# Side-chain swaps in a minibinder against a RuvB winged helix domain

A phenylalanine sits almost at the tip of this target's glycine-rich tail, offering a large aromatic surface to any binder that reaches it. The target is a RuvB C-terminal winged helix domain-containing protein, possibly just one domain of it, and the binder is an 81-residue helical minibinder. All structures and outcomes here are computed, with binding judged from modelled complexes rather than experiments.

Target: MITQDIAGAALAVYEVDSRGLDRLDRAVLEALLKLFGGGPVGLSTLAVAVGEERETVEEVAEPFLVREGLLARTPRGRVATPAAWAHLGLTPPRPGTSGNGQGDLFGA

Starting binder: SNFPGETLEELEKRGIRIAEKAEYVIENKDNYSLEELLRVLKELIRAYVELRRRGSKDEKLIERLRKNIFELKDIVDKMEQ

Co-folded model of the target and the binder:
């Protein structure tokens, strides 16, 4: 019990998922996918959505998400990668469609 | 969100006021700073997310808020490009 339960308890205490995302990282990724359909979305919009300062999102969460291949910065804003959709168990919107129920939890 | 004491019906009424405010701001966007637009966007997102989380049956309000979020998002994102 102790060794295995300690590992599980540590993950629960820190709110870290299977890829090592902490609470801020997950909030950013979830907003990007669930609210904005994977983007593109601007930094200020994303920061407002997660209730954080722009600098916190850009300097703390985004470097990790970019390094892990979950988020990309583009000229039009932040965009989720296919790996991000897989991590949350969601299906990306099909190319050339309006997101007709595929990977768009809020209908956008 | 932490709104102790606010019933779902009270949240829906507040959501309507937020939707109306957002629609006015969107229609008059040139009169507002980026910071003011972002504050309204924050209110919209919070109301939308809370109504969805709490299982609101007012689907017209939810769709109204969602539409306003995307319209205002497009405005603020373009201002930052």
């Amino acid at each position: 019990m102790i060794t295995q339960d300690i590992a599980g308890a540590a993950l629960a205490v820190y709110e870290v998922d299977s890829r090592g995302l902490d609470r801020l990282d997950r909030a950013v990724l979830e907003a990007l996918l669930k609210l904005f359909g994977g983007g593109p979305v601007g930094l200020s919009t994303l920061a407002v959505a997660v209730g954080e300062e722009r600098e916190t999102v850009e300097e703390v969460a985004e470097p990790f998400l970019v390094r892990e291949g979950l988020l990309a910065r583009t000229p039009r804003g932040r965009v989720a990668t296919p790996a991000a959709w897989a991590h949350l168990g969601l299906t990306p919107p099909r190319p050339g469609t309006s997101g007709n129920g595929q990977g768009d939890l809020f209908g956008a | 969100s932490n709104f102790p004491g606010e019933t779902l019906e009270e949240l829906e009424k507040r959501g309507i006021r937020i939707a109306e405010k957002a629609e006015y701001v969107i229609e008059n966007k040139d009169n507002y700073s980026l910071e003011e637009l972002l504050r309204v966007l924050k209110e919209l997102i919070r109301a939308y997310v809370e109504l969805r989380r709490r299982g609101s049956k007012d689907e017209k309000l939810i769709e109204r808020l969602r539409k306003n979020i995307f319209e205002l998002k497009d405005i603020v994102d373009k201002m930052e490009q």

The binder's second helix lays L38, L41, K42 and I45 against the target's helical stretch of S44, T45, V48 and A49. Further along, binder Y48 touches target L35 and joins R52 and R66 around the tail phenylalanine, F106. From the third helix, binder K73, D77 and E80 hydrogen-bond to the target between P40 and T45.

Each variant is built on, and compared with, the best design so far, which I call the template. Swaps always refer to the binder.

## V76L and D77S

Predicted affinity decreases sharply with this pair, and no reliable bound pose emerges. In the template's third helix, V76 only grazes target T45, while D77 hydrogen-bonds to T45 and the backbone of target G42. Serine may be too short to replace those bonds, or leucine may crowd the site, but the effects cannot be separated.

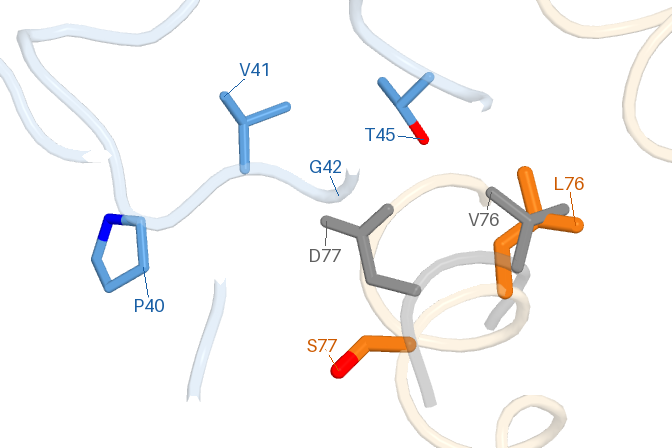
V76L and D77S laid onto the template's pose near target P40, V41, G42 and T45, with old side chains gray, new ones orange and target residues blue. Throughout, dashed lines are the polar contacts of just the one model drawn; the discussion ignores those that don't recur across predictions.

## L38V and Y48G

This variant scores below the template. Binder L38 rests on target S44 and V48, which valine hardly reaches. Binder Y48 packs against target L35 and F106 and hydrogen-bonds to the F106 backbone, whereas glycine keeps only a faint touch on F106. New contacts elsewhere, including binder I62 and I69 on the tail, apparently fail to make up for trimming the second helix in two places.

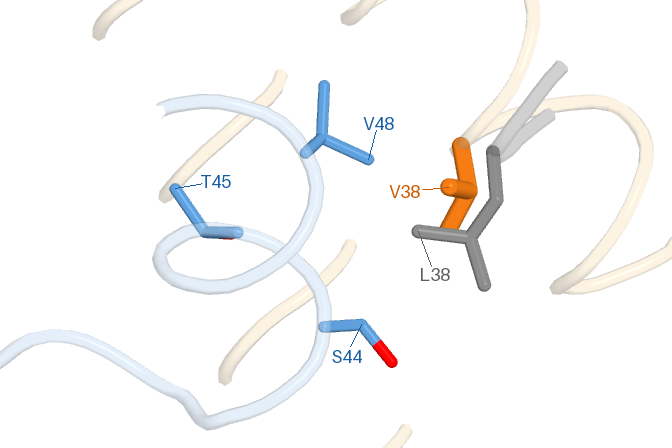
L38V beside target S44, T45 and V48.

## L41S

Predicted affinity drops steeply. Binder L41, on the second helix, packs against target T45, but serine only brushes T45 and V48. Binder D77 also loses its hydrogen bond to T45, suggesting that the leucine both covers the threonine and helps hold the nearby polar contacts in place.

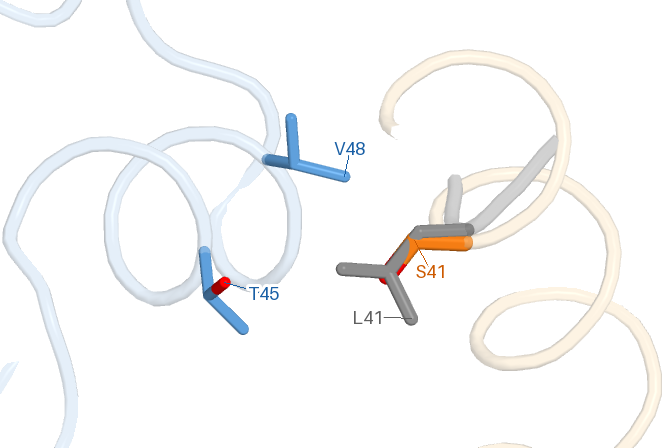
L41S beside target T45 and V48.

## F70Q

The variant scores above the template and takes its place. On the third helix, F70 makes only marginal contact with target L35 and F36, and glutamine has no consistent target contact in this model. The contacts don't explain the gain, though a polar side chain may suit a spot where the ring was doing little.

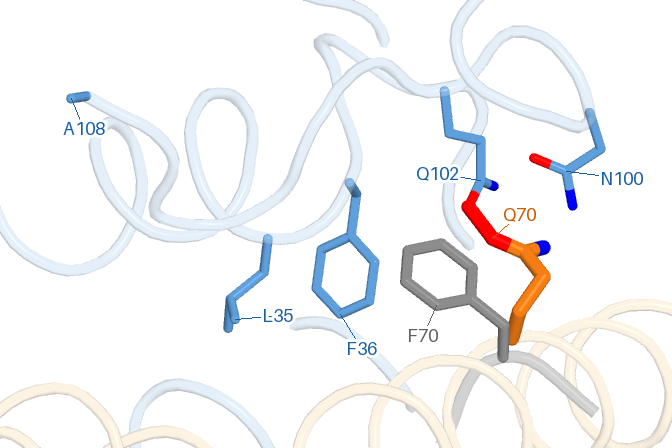
F70Q with target L35, F36, N100, Q102 and A108.

## L41I

Here the result falls far below the template. Binder L41 now packs on both target T45 and V48, and isoleucine barely reaches either. It is as hydrophobic as leucine but branches closer to the backbone. Taken with the serine result, this suggests that the position depends on leucine's particular shape and reach.

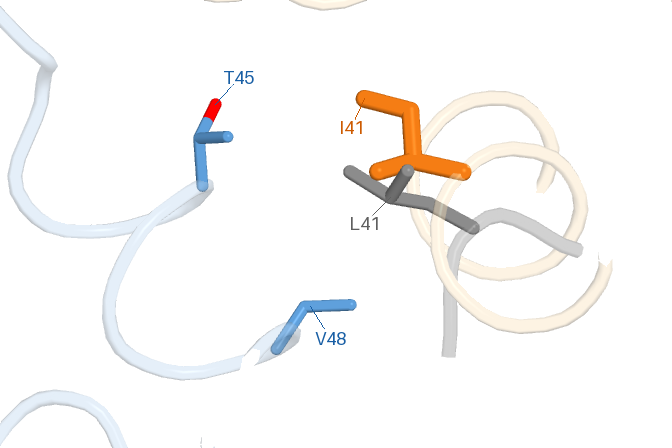
L41I beside target T45 and V48.

## Q70W and E80G

Together these swaps bring a large decrease in predicted affinity. Where Q70 had no stable contact, tryptophan packs on target F36 and G101 and hydrogen-bonds to the L35 backbone. Glycine, meanwhile, gives up the hydrogen bonds from binder E80 to the side chain and backbone of target S44. That loss is a plausible cause, but the tryptophan could also be unfavorable despite its new contacts.

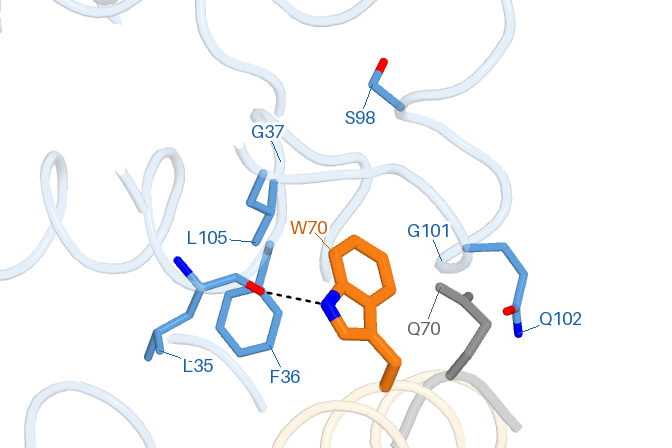
Q70W among target L35, F36, G37, S98, G101, Q102 and L105.

## K13A

Predicted affinity is essentially unchanged, so the template keeps its lysine. Position 13 lies on the binder's first helix, where neither side chain engages the target.

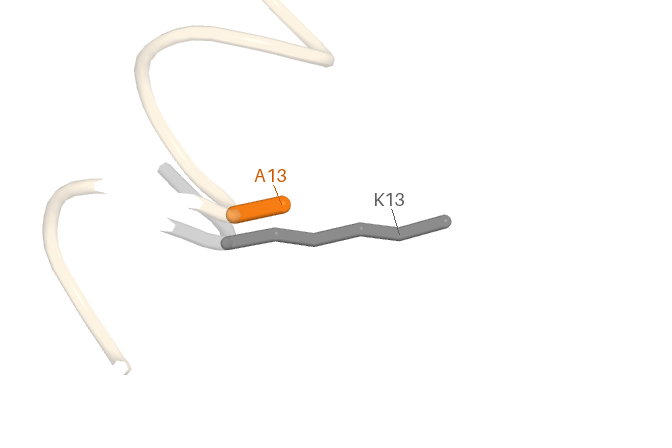
K13A, with no target residue close enough to draw.

## K73M

The variant scores far below the template and has no dependable docked pose. Binder K73, on the third helix, does two jobs: it packs against target F36, V41 and T45, and it hydrogen-bonds to the backbone of P40. Methionine offers a similar flexible chain but cannot donate that bond, so the lysine's charged tip is probably important.

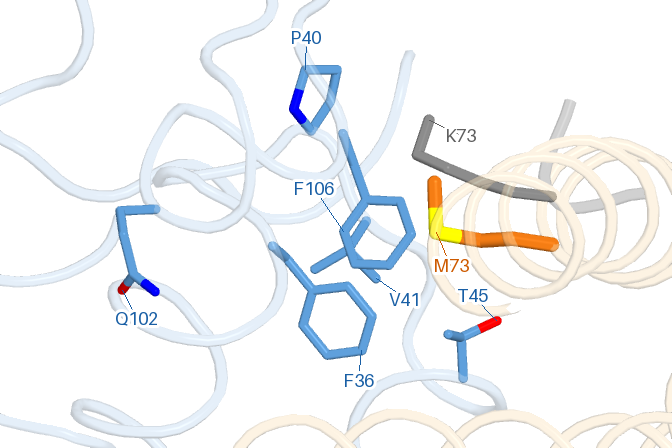
K73M near target F36, P40, V41, T45, Q102 and F106.

## Y48V

This swap lowers predicted affinity substantially. In the current template, binder Y48 packs on target L35, while the valine packs on F106 instead. Glycine also lost L35 in the earlier double swap, so a side chain large enough to reach that leucine seems to matter. Valine's weaker preference for helices may add to the cost.

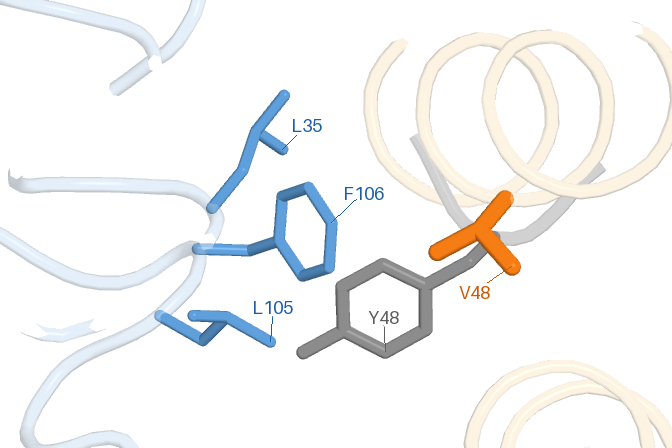
Y48V with target L35, L105 and F106.

## L34F

Predicted affinity increases, making this the new template. L34, near the start of the binder's second helix, has no lasting target contact, but the larger phenylalanine reaches target S44 and plausibly extends the packed surface.

Other contacts shift too. Binder R66 and I69 pick up target F106, and E80 gains a hydrogen bond to the target L43 backbone. Binder L41 loses target V48 and binder Y48 loses L35, so those individual contacts can evidently be traded for others.

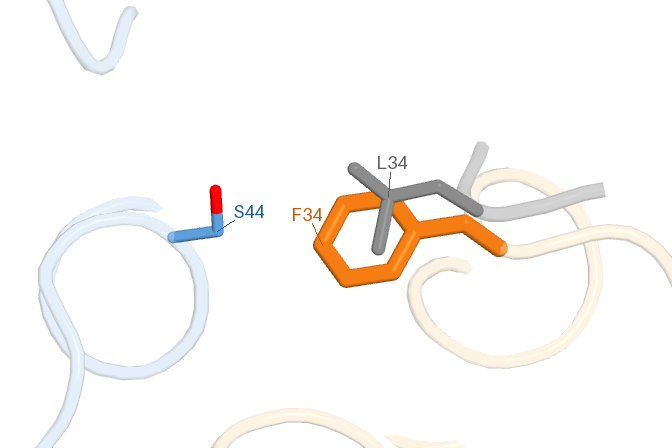
L34F beside target S44.

## A47I and R66F

The pair scores above the template, and both swaps carry forward. Position 47, on the second helix, has no regular target contact as either alanine or isoleucine. On the third helix, R66 forms a salt bridge with target D104 and packs on F106, whereas phenylalanine lies against N100 and Q102.

Binder Y48 regains target L35, and R52 now packs on F106 and hydrogen-bonds to the Q102 backbone. The contacts from I69 to F106 and from E80 to L43 disappear. The tail may fit better this way, or isoleucine may help within the binder; neither swap is tested alone.

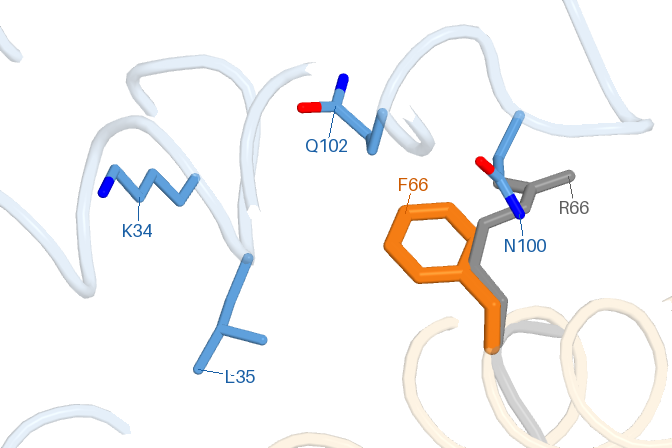
R66F with target K34, L35, N100 and Q102, the old binder laid onto the new pose.

## K42Q and E80R

Predicted affinity falls a long way, and the complex cannot be modelled with confidence. In the template, binder K42 packs on target V48, while E80 packs against and hydrogen-bonds to target S44. Arginine reverses the charge and cannot accept a hydrogen bond from a backbone NH as glutamate can. That is a reasonable suspect, although the shorter glutamine at 42 may contribute.

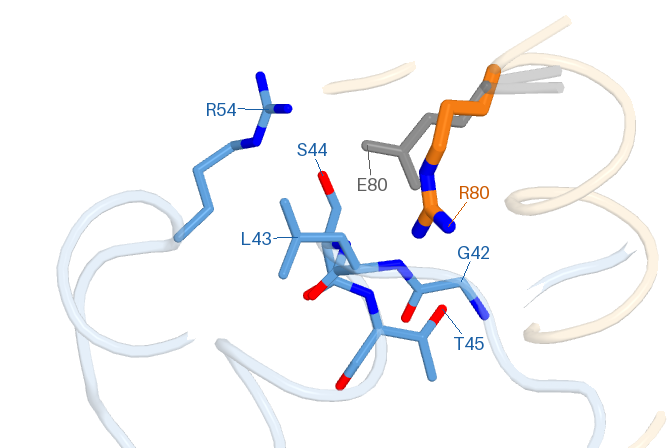
E80R laid onto the template's pose near target G42, L43, S44, T45 and R54.

## R53H

This one scores about level with the template and is not kept. Binder R53, late in the second helix, makes no sustained target contact, and histidine just skims target F106, apparently too lightly to matter.

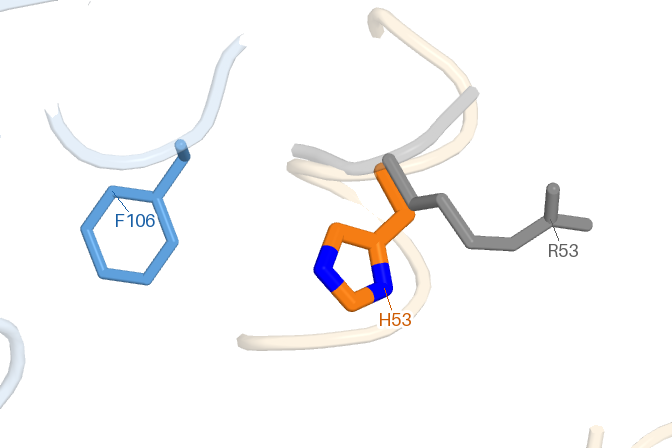
R53H near target F106.

## I69M

Predicted affinity holds roughly steady, and isoleucine stays. I69, on the third helix, lightly touches target F36. Methionine packs on target L35, as binder V49 now does too, but this extra hydrophobic contact brings no clear benefit.

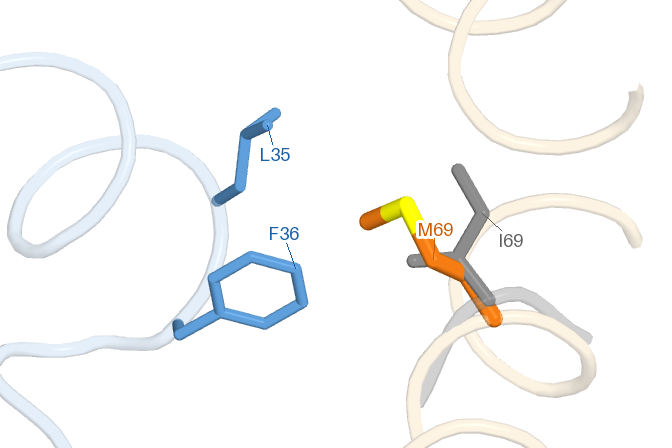
I69M beside target L35 and F36.

## I45Y

The variant lands well below the template, a large decrease in predicted affinity. Binder I45, in the middle of the second helix, packs on little A49 of the target. Tyrosine keeps that contact, reaches target L35 and hydrogen-bonds to the A49 backbone, and binder F66, D77 and E80 gain contacts as well.

However, binder Y48 and R52 both lose target F106, and R52 loses its bond to Q102. The bulky ring seems to rearrange the interface at the expense of the hold on the tail.

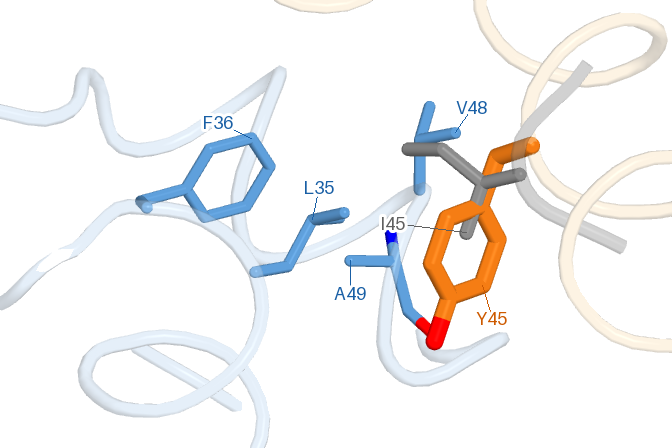
I45Y with target L35, F36, V48 and A49.

## E63Y and E80S

Predicted affinity decreases heavily, with no trustworthy pose to inspect. In the template's third helix, E63 scarcely touches target N100, while E80 is hydrogen-bonded to target S44. Serine is uncharged and probably too short to do the same job. Every variant replacing E80 scores far lower, which points toward the glutamate, though each also carries a second swap.

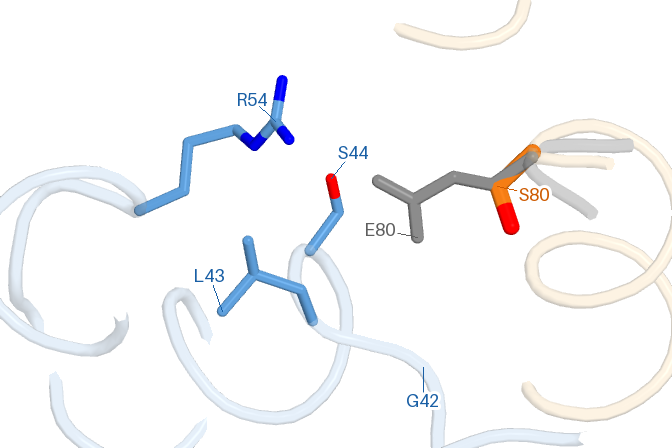
E80S laid onto the template's pose near target G42, L43, S44 and R54.

## R52K

The variant scores on a par with the template, which stays as it is. Binder R52, on the second helix, packs on target F106 and hydrogen-bonds to the Q102 backbone, while lysine retains the charge and only a glancing contact with F106. These arginine contacts therefore look dispensable, and their loss alone probably does not explain the I45Y result.

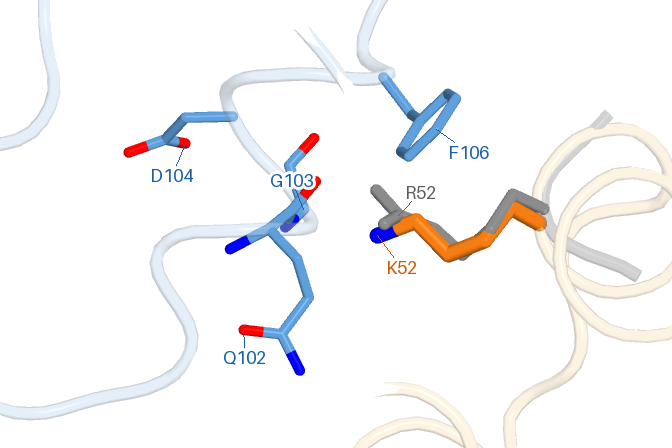
R52K with target Q102, G103, D104 and F106.

## The resulting design

The best design combines L34F, A47I, R66F and F70Q. It scores far above the starting binder and has a confidently predicted interface, in which binder Q70 now hydrogen-bonds to the backbone of target L35.

Final binder: SNFPGETLEELEKRGIRIAEKAEYVIENKDNYSFEELLRVLKELIRIYVELRRRGSKDEKLIERLFKNIQELKDIVDKMEQ

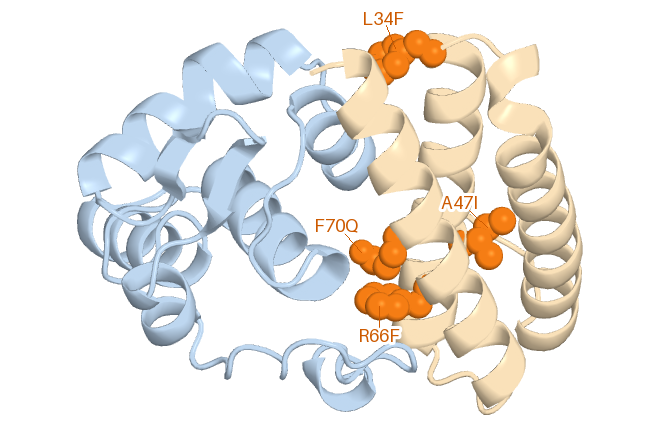
The whole final complex, with the target pale blue, the binder pale orange and side chains that differ from the start as orange spheres.

## What this target wants

The predictions favor closely fitted hydrophobic packing along target S44, T45, V48 and A49. On the binder, that means leucine at 41, a moderate aliphatic side chain such as isoleucine at 45, and phenylalanine at 34 to extend the patch. L38 and K42 also pack here, though neither is tested alone. Binder Y48 supplies a large aromatic bridge between target L35 and F106.

Along target P40 to T45, the models favor hydrogen-bonding side chains. The evidence is clearest for binder K73, while D77 and E80 are supported only by paired swaps. Glutamine is preferred to phenylalanine at binder position 70, and F66 against the tail is favored in combination with I47. Binder positions 13, 52, 53 and 69 tolerate the swaps tried.

The predictions argue against shortening or reshaping binder L41, shrinking Y48, putting a bulky ring at 45, or removing the polar tips of K73, D77 and E80. Extra contacts alone are a poor guide to predicted affinity, especially when they displace existing ones.